# Substitutions in a minibinder against a DUF1543 protein

The target was a DUF1543 domain-containing protein from Synechococcales.

Target sequence: MDLFLVVLGGRIKGCHVELHDVRWVVGDSIEDTIPELKRQWFGTRRGLHIDSYRRIRAVDGYQVSISRNNAAPTEQAMKLWFVNLGAYSPAEMAEQHRFGVVAARSSQAAKARAKKQWLDGMEQIHKDDLHPLDPNTGIDDLLPIDGNGAWQVVLTPDNASSSSPDTPDWYGYWVI

Starting binder: MRLRRDYSRRVYSLGRDKDGNRYSVIVYLDRDNRVQEIEERRADDPDSPWYVYDPNGELIAEVR

Here is the predicted structure of the unmutated complex.
Amino acid sequence: MDLFLVVLGGRIKGCHVELHDVRWVVGDSIEDTIPELKRQWFGTRRGLHIDSYRRIRAVDGYQVSISRNNAAPTEQAMKLWFVNLGAYSPAEMAEQHRFGVVAARSSQAAKARAKKQWLDGMEQIHKDDLHPLDPNTGIDDLLPIDGNGAWQVVLTPDNASSSSPDTPDWYGYWVI
Amino acid sequence: MRLRRDYSRRVYSLGRDKDGNRYSVIVYLDRDNRVQEIEERRADDPDSPWYVYDPNGELIAEVR
């Protein structure tokens, strides 16, 4: 049972352009996650596709595992956070993944860590026509990674752990 | 001015239509991933308003 970070692409009725969304889902394989990805997609089901995915096994010195036995975590528990670093640039950068995952105990700590780790390359954000949720940092979304009651992330400190690479395990165009 | 603020997250896109016109789109979603509001503008027109649509696709505002 692994955590997958998945970039979906598709359309919504009435919009002139394709939309992309990053989802977190669990499965023993990426194929196992497809029914849930379809349920989470907010737009038109026809033409829905996976652009990329990666398995999240380690973040910021923590091993990442999944539990279906859900005690509510305490407010002080270490959590995973999804960070959206800004809008997609046109053409050349439309396929670049402008997101990441951090481990932190609060949204404020997650924002600080993301700023230190990823926002030093802010030139890409400045080319963006969109208005981010936080214009001072360029962060569009900061959301906890959880299973909404169906599963939870378990973080185990591991000083020897390598962080999972930020590059996708797979990218392409997989109509689901 | 944006008319709807009771969302849990939003999704951005910037892209081109089949004719090469550039659009920026923002979709506002609730915690169940249901669309609450859609905003779209011509990204290649600095004077474009944001056209605001409800979940049924009806235009409800133009915001500068």

All structures and binding changes were computational predictions, not measurements, with each outcome reflecting how a model rated the variant's interface.

## R9T/I38V

R9T/I38V made the modelled interaction much weaker than that of the starting binder, our initial reference. On the binder's first strand, R9 had formed a salt bridge with target D21, despite lying near target R23. Threonine gave up that bridge and only grazed target D141. On the third strand, shortening I38 to valine loosened its contact with target I12. The binder also moved, and either loss could have mattered.

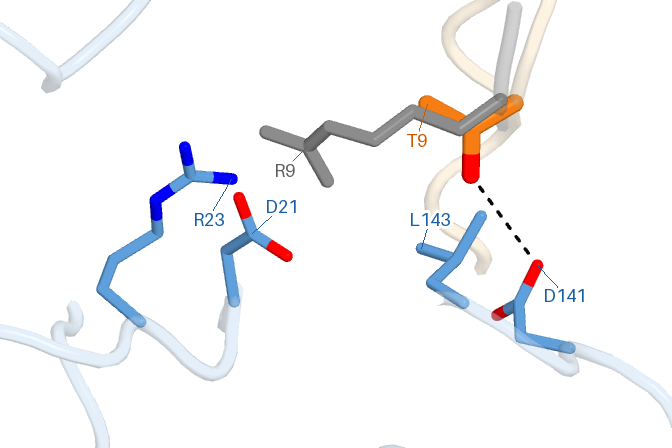
R9T near target D21, R23, D141 and L143, with the old side chain gray, the new one orange and target residues blue. These views use one predicted model apiece and draw its polar contacts as dashes; only those that persist from model to model count as bonds in the text.

## E40T/A43K

This pair was predicted to impair binding severely. The binder's third-strand E40 had rested against target H16, hydrogen bonding to its backbone and side chain. Threonine, probably too short, made no lasting contact. The new loop lysine reached target Y88, but the binder shifted, and its V25 and V27 lost contact with target C15 and L19, respectively.

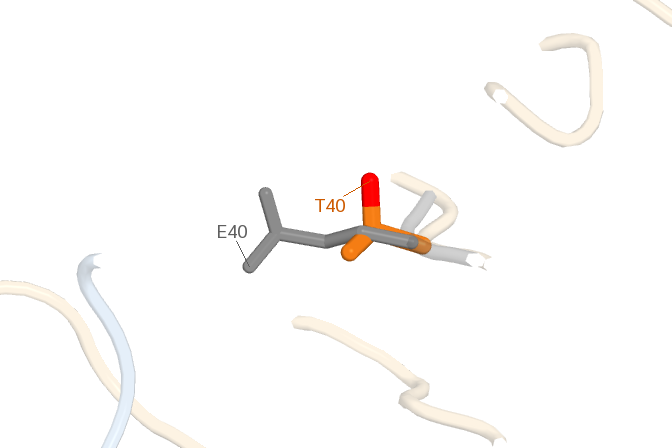
E40T, with the old binder laid onto the new pose and no target residue close enough to draw.

## L14I/E40K

With L14I/E40K, the modelled interaction weakened sharply. The binder's first-strand L14 had only brushed the target, so isoleucine had little contact to lose. Lysine at binder position 40 reversed the charge and could not accept hydrogen bonds as glutamate could. That position's contacts with target H16 vanished, and in the altered pose binder Y23 left target H16 and V17.

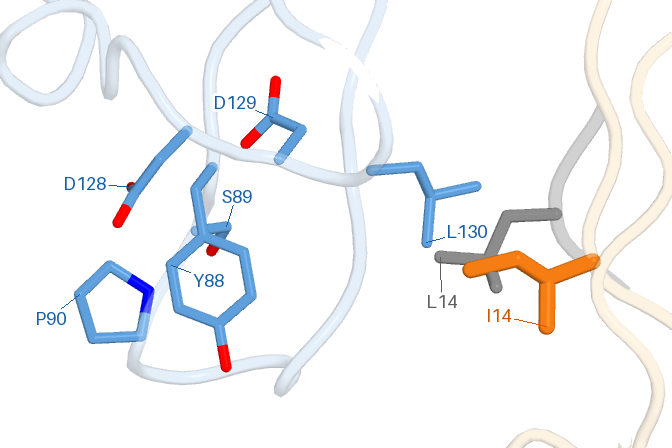
L14I among target Y88, P90, D129 and L130.

## L14F/D17E

L14F/D17E also brought a large predicted loss of binding. Both first-strand residues had been peripheral, L14 near target P90 and D129, and D17 near target H16 and V17. Both replacements were larger, but the model could not place this variant reliably, and the old contacts did not explain why.

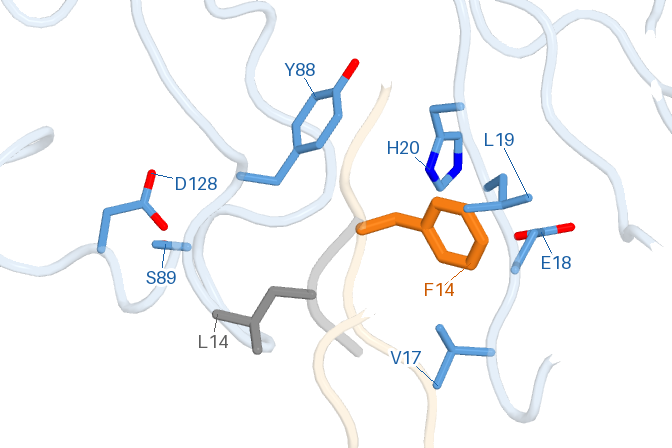
L14F laid onto the earlier pose, near target V17, E18, L19, H20 and Y88.

## V25D/V27L

The modelled interaction became far weaker with V25D/V27L, leaving the binder's position uncertain. These second-strand valines had covered a hydrophobic patch, V25 against target C15, V17 and L19, and V27 against target L19 and F42. Burying aspartate there would probably be costly, although the larger leucine might also have fitted poorly.

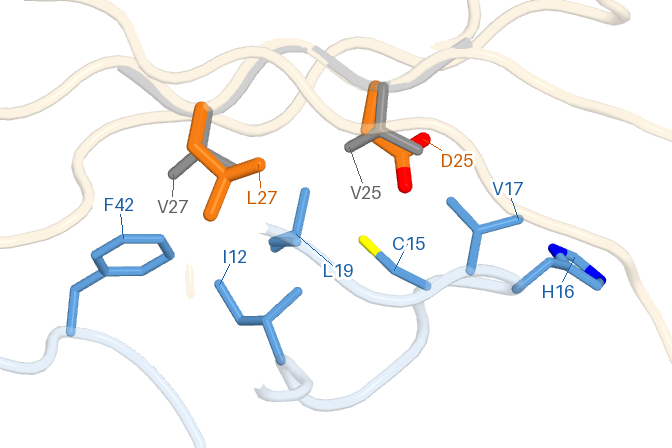
V25D/V27L laid onto the earlier pose, beside target C15, V17, L19 and F42.

## R2Y/R22L

R2Y/R22L was predicted to improve binding and became the reference. Binder position 2, in a loop, made no sustained contact with either arginine or tyrosine in place. On the second strand, leucine removed R22's salt bridge with target D129 and added no lasting contact of its own. Binder V25 and N33 also lost contacts, so the interface offered no clear explanation for the gain.

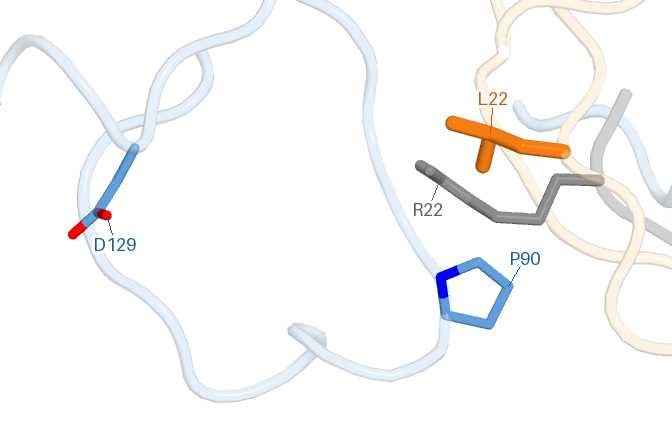
R22L near target P90 and D129.

## Y12F/L29Q

Against this new reference, Y12F/L29Q greatly weakened the modelled interaction. The binder's first-strand Y12 had lain against target A87 and L133, whereas phenylalanine made only glancing contacts in a shifted pose. On the second strand, glutamine kept L29's contact with target F42 and added a hydrogen bond to target R23. Either the missing hydroxyl or the polar amide beside an aromatic ring could have been responsible.

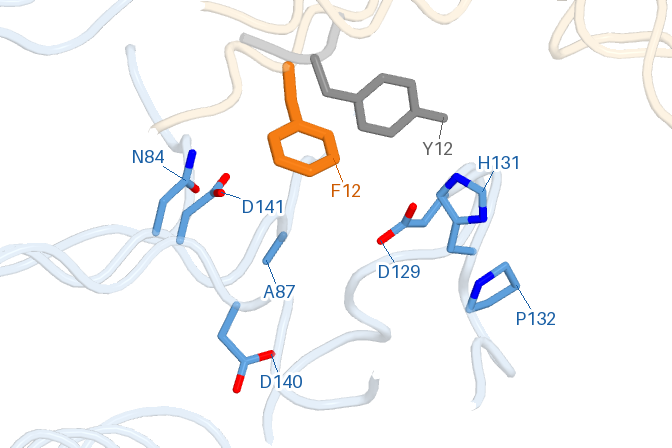
Y12F near target N84, A87, D129 and H131.

## L29F/I38V

Predicted binding declined with L29F/I38V. Phenylalanine still met target F42, but binder V11 lost its contacts with that residue and target D21. Valine at binder position 38 again scarcely reached target I12. That recurring loss suggested isoleucine's extra carbon was useful, though I38V was never tested alone.

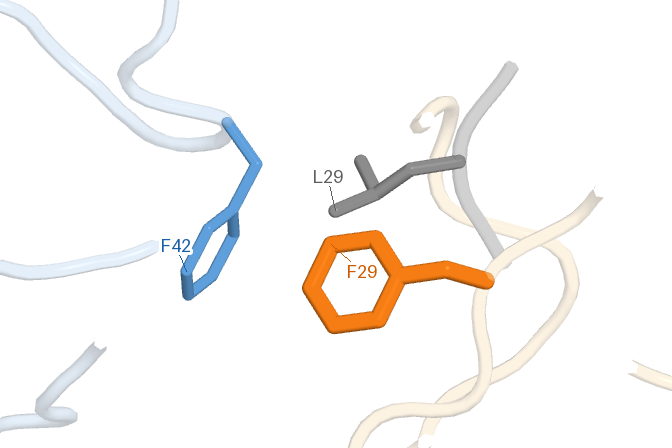
L29F beside target F42.

## D17Q/E40T

D17Q/E40T was predicted to impair binding heavily, and no dependable pose emerged. Binder D17 had only skimmed target H16 and V17, while binder E40 had hydrogen bonded to target H16. Threonine's short reach was again a plausible cause, but a contribution from D17Q could not be excluded.

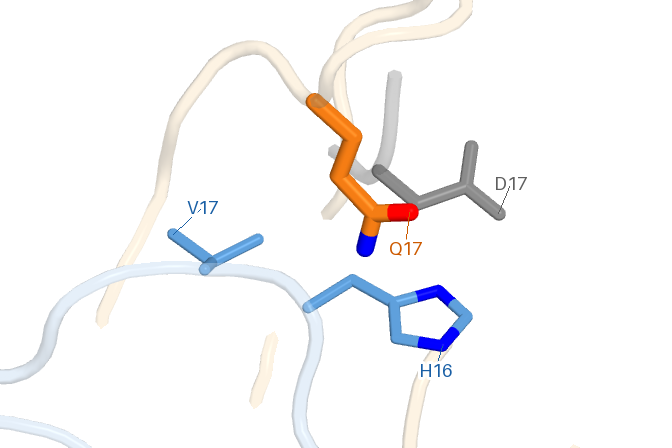
D17Q near target H16 and V17.

## Y12R/S13E

Y12R/S13E strengthened the modelled interaction and was carried forward as the reference. Arginine traded the tyrosine's contacts with target A87 and L133 for contact with target L130 and a salt bridge to target D140. Its first-strand neighbor, now glutamate, retained serine's contact with target L19 and hydrogen bond to the target H20 backbone. It also reached the side chains of target H20 and H97. Both long, charged residues thus found polar partners, and either or both could have supplied the gain.

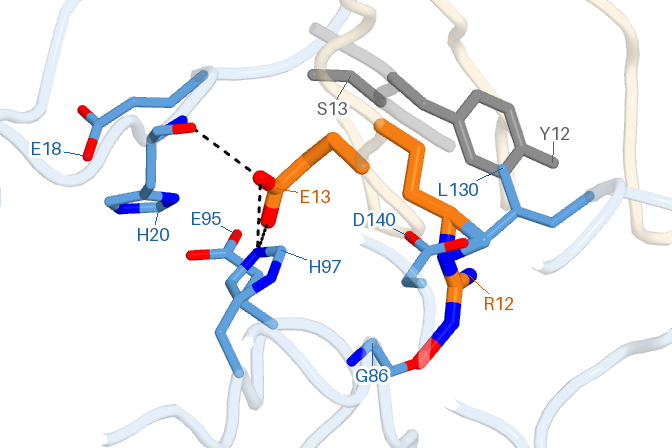
Y12R/S13E among target H20, H97, L130 and D140.

## R10K/N56D

Predicted binding stayed about the same with R10K/N56D, so the reference was retained. The binder's first-strand R10 had formed a salt bridge with target D140. Lysine paired with target D129 instead and made hydrogen bonds involving the backbone with target N84, H131 and D141. This acidic region apparently accommodated either positive residue. Binder loop position 56 stayed off the interface.

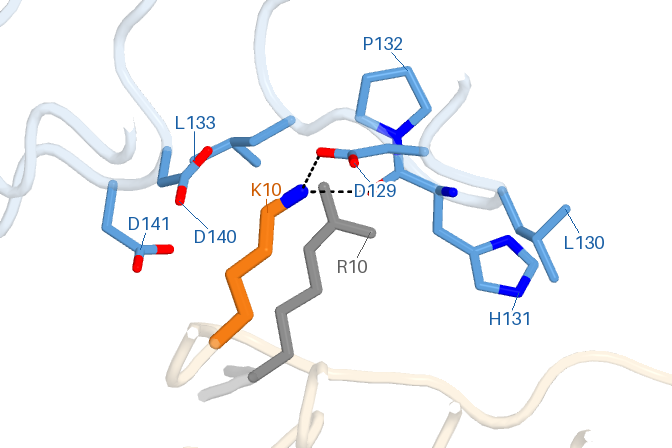
R10K near target D129, H131, D140 and D141.

## R10K/E40Q

R10K/E40Q left the modelled interaction essentially unchanged. This time the lysine lay against target D140 without a salt bridge, while hydrogen bonding through the backbone to target N84 and D141. Glutamine at binder position 40 gave up the bond to the target H16 side chain, but bonded to the backbone of target G14 and H16 and touched C15.

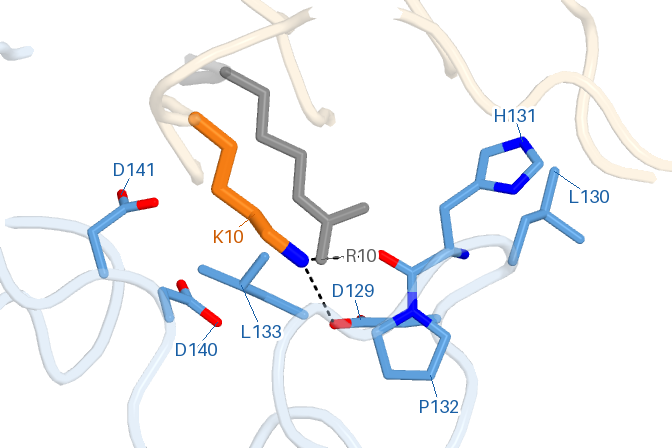
R10K among target D129, L130, D140 and D141.

## E40Q/D47N

E40Q/D47N likewise made little difference to predicted binding. The glutamine again engaged the backbone of target G14 and H16, and binder loop position 47 had no persistent contact before or after. Binder R10 and R12 gained salt bridges to target D129, while R12 left target L130. Length and hydrogen bonding seemed more important than negative charge at binder position 40.

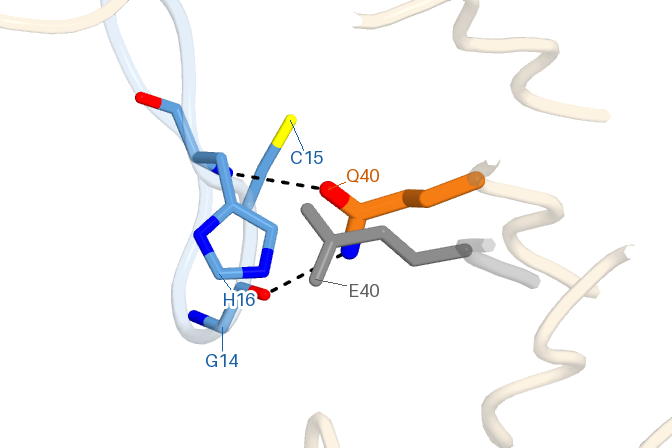
E40Q beside target G14, C15 and H16.

## L14I/E40Q

The modelled interaction held steady with L14I/E40Q. Binder position 14 remained marginal, with isoleucine just brushing target E95, and glutamine once more bonded to the backbone of target G14 and H16. This tolerance of L14I pointed to lysine as the likelier problem in L14I/E40K, although the reference had changed since then.

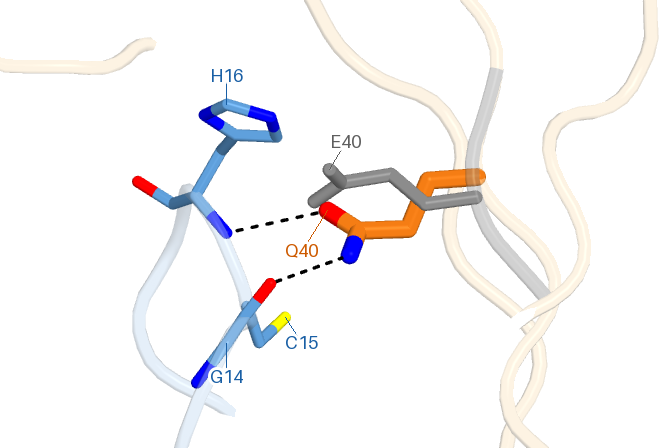
E40Q next to target G14, C15 and H16.

## V27F/W50K

V27F/W50K caused a steep fall in predicted binding, with no trustworthy placement of the binder. V27 had sat against target F42, where a phenylalanine might have been too bulky. Fourth-strand W50 had only grazed target D129, though replacing it could have disturbed the binder's own fold.

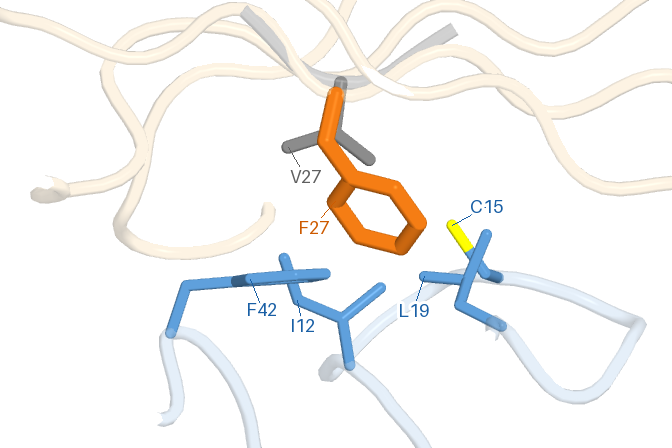
V27F laid onto the earlier pose, near target I12, C15, L19 and F42.

## V11D/Y23F

The modelled interaction was much weaker with V11D/Y23F, and the pose was unresolved. The binder's first-strand V11 had nestled against target D21 and F42, so aspartate would put a negative charge beside both an acid and a hydrophobic ring. Second-strand Y23, which had contacted target H16 and V17, lost only its hydroxyl, making V11D the more likely cause.

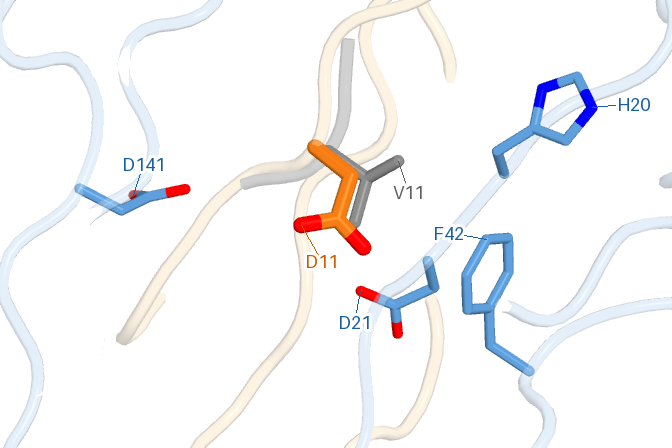
V11D laid onto the earlier pose, near target H20, D21, F42 and D141.

## V11D/I26Y

V11D/I26Y was also predicted to impair binding greatly, again without a reliable pose. The binder's second-strand I26 had made hydrophobic contact with target L130, which tyrosine might have crowded. The shared aspartate strengthened the suspicion that binder position 11 disfavored negative charge, without isolating the effect.

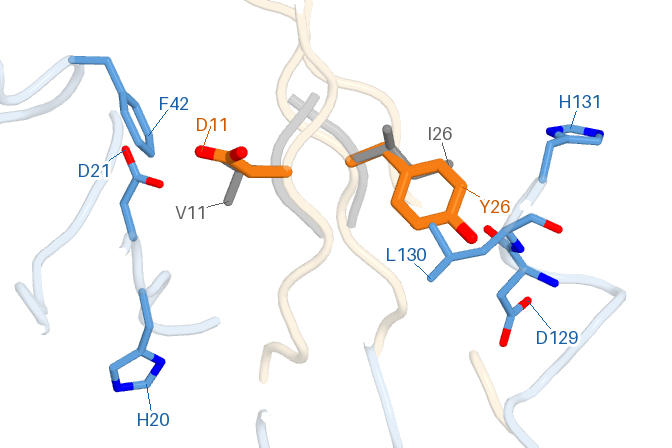
V11D/I26Y laid onto the earlier pose, near target D21, F42, D129 and L130.

## What the predictions favored

The best design carried R2Y/Y12R/S13E/R22L, with a confidently modelled interface and stronger predicted binding than the starting binder.

Final binder: MYLRRDYSRRVRELGRDKDGNLYSVIVYLDRDNRVQEIEERRADDPDSPWYVYDPNGELIAEVR

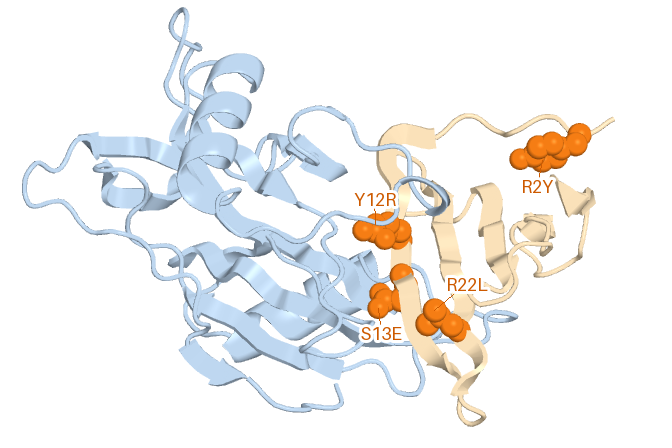
The final complex, with the target pale blue, the binder pale orange and side chains that differ from the start as orange spheres.

The predictions favored compact hydrophobic side chains across the binder's face: V11, V27, L29 and V35 around target F42, V25 against target L19, I38 against target I12, and I26 against target L130. Binder Y23 covered target H16 and V17.

Around these, they favored long polar residues matched to nearby partners. Binder R9 paired with target D21, R12 with target D140, and R41 with target D129, while binder position 10 accepted arginine or lysine. Binder E13 reached target H20 and H97, and glutamate or glutamine at binder position 40 engaged the target's backbone at H16.

Because substitutions always came in pairs, the cautions remained inferences. The predictions argued against aspartate at binder positions 11 and 25, larger side chains at 26 and 27, replacing L29 with glutamine or phenylalanine, shortening R9 or I38, and threonine or lysine at 40.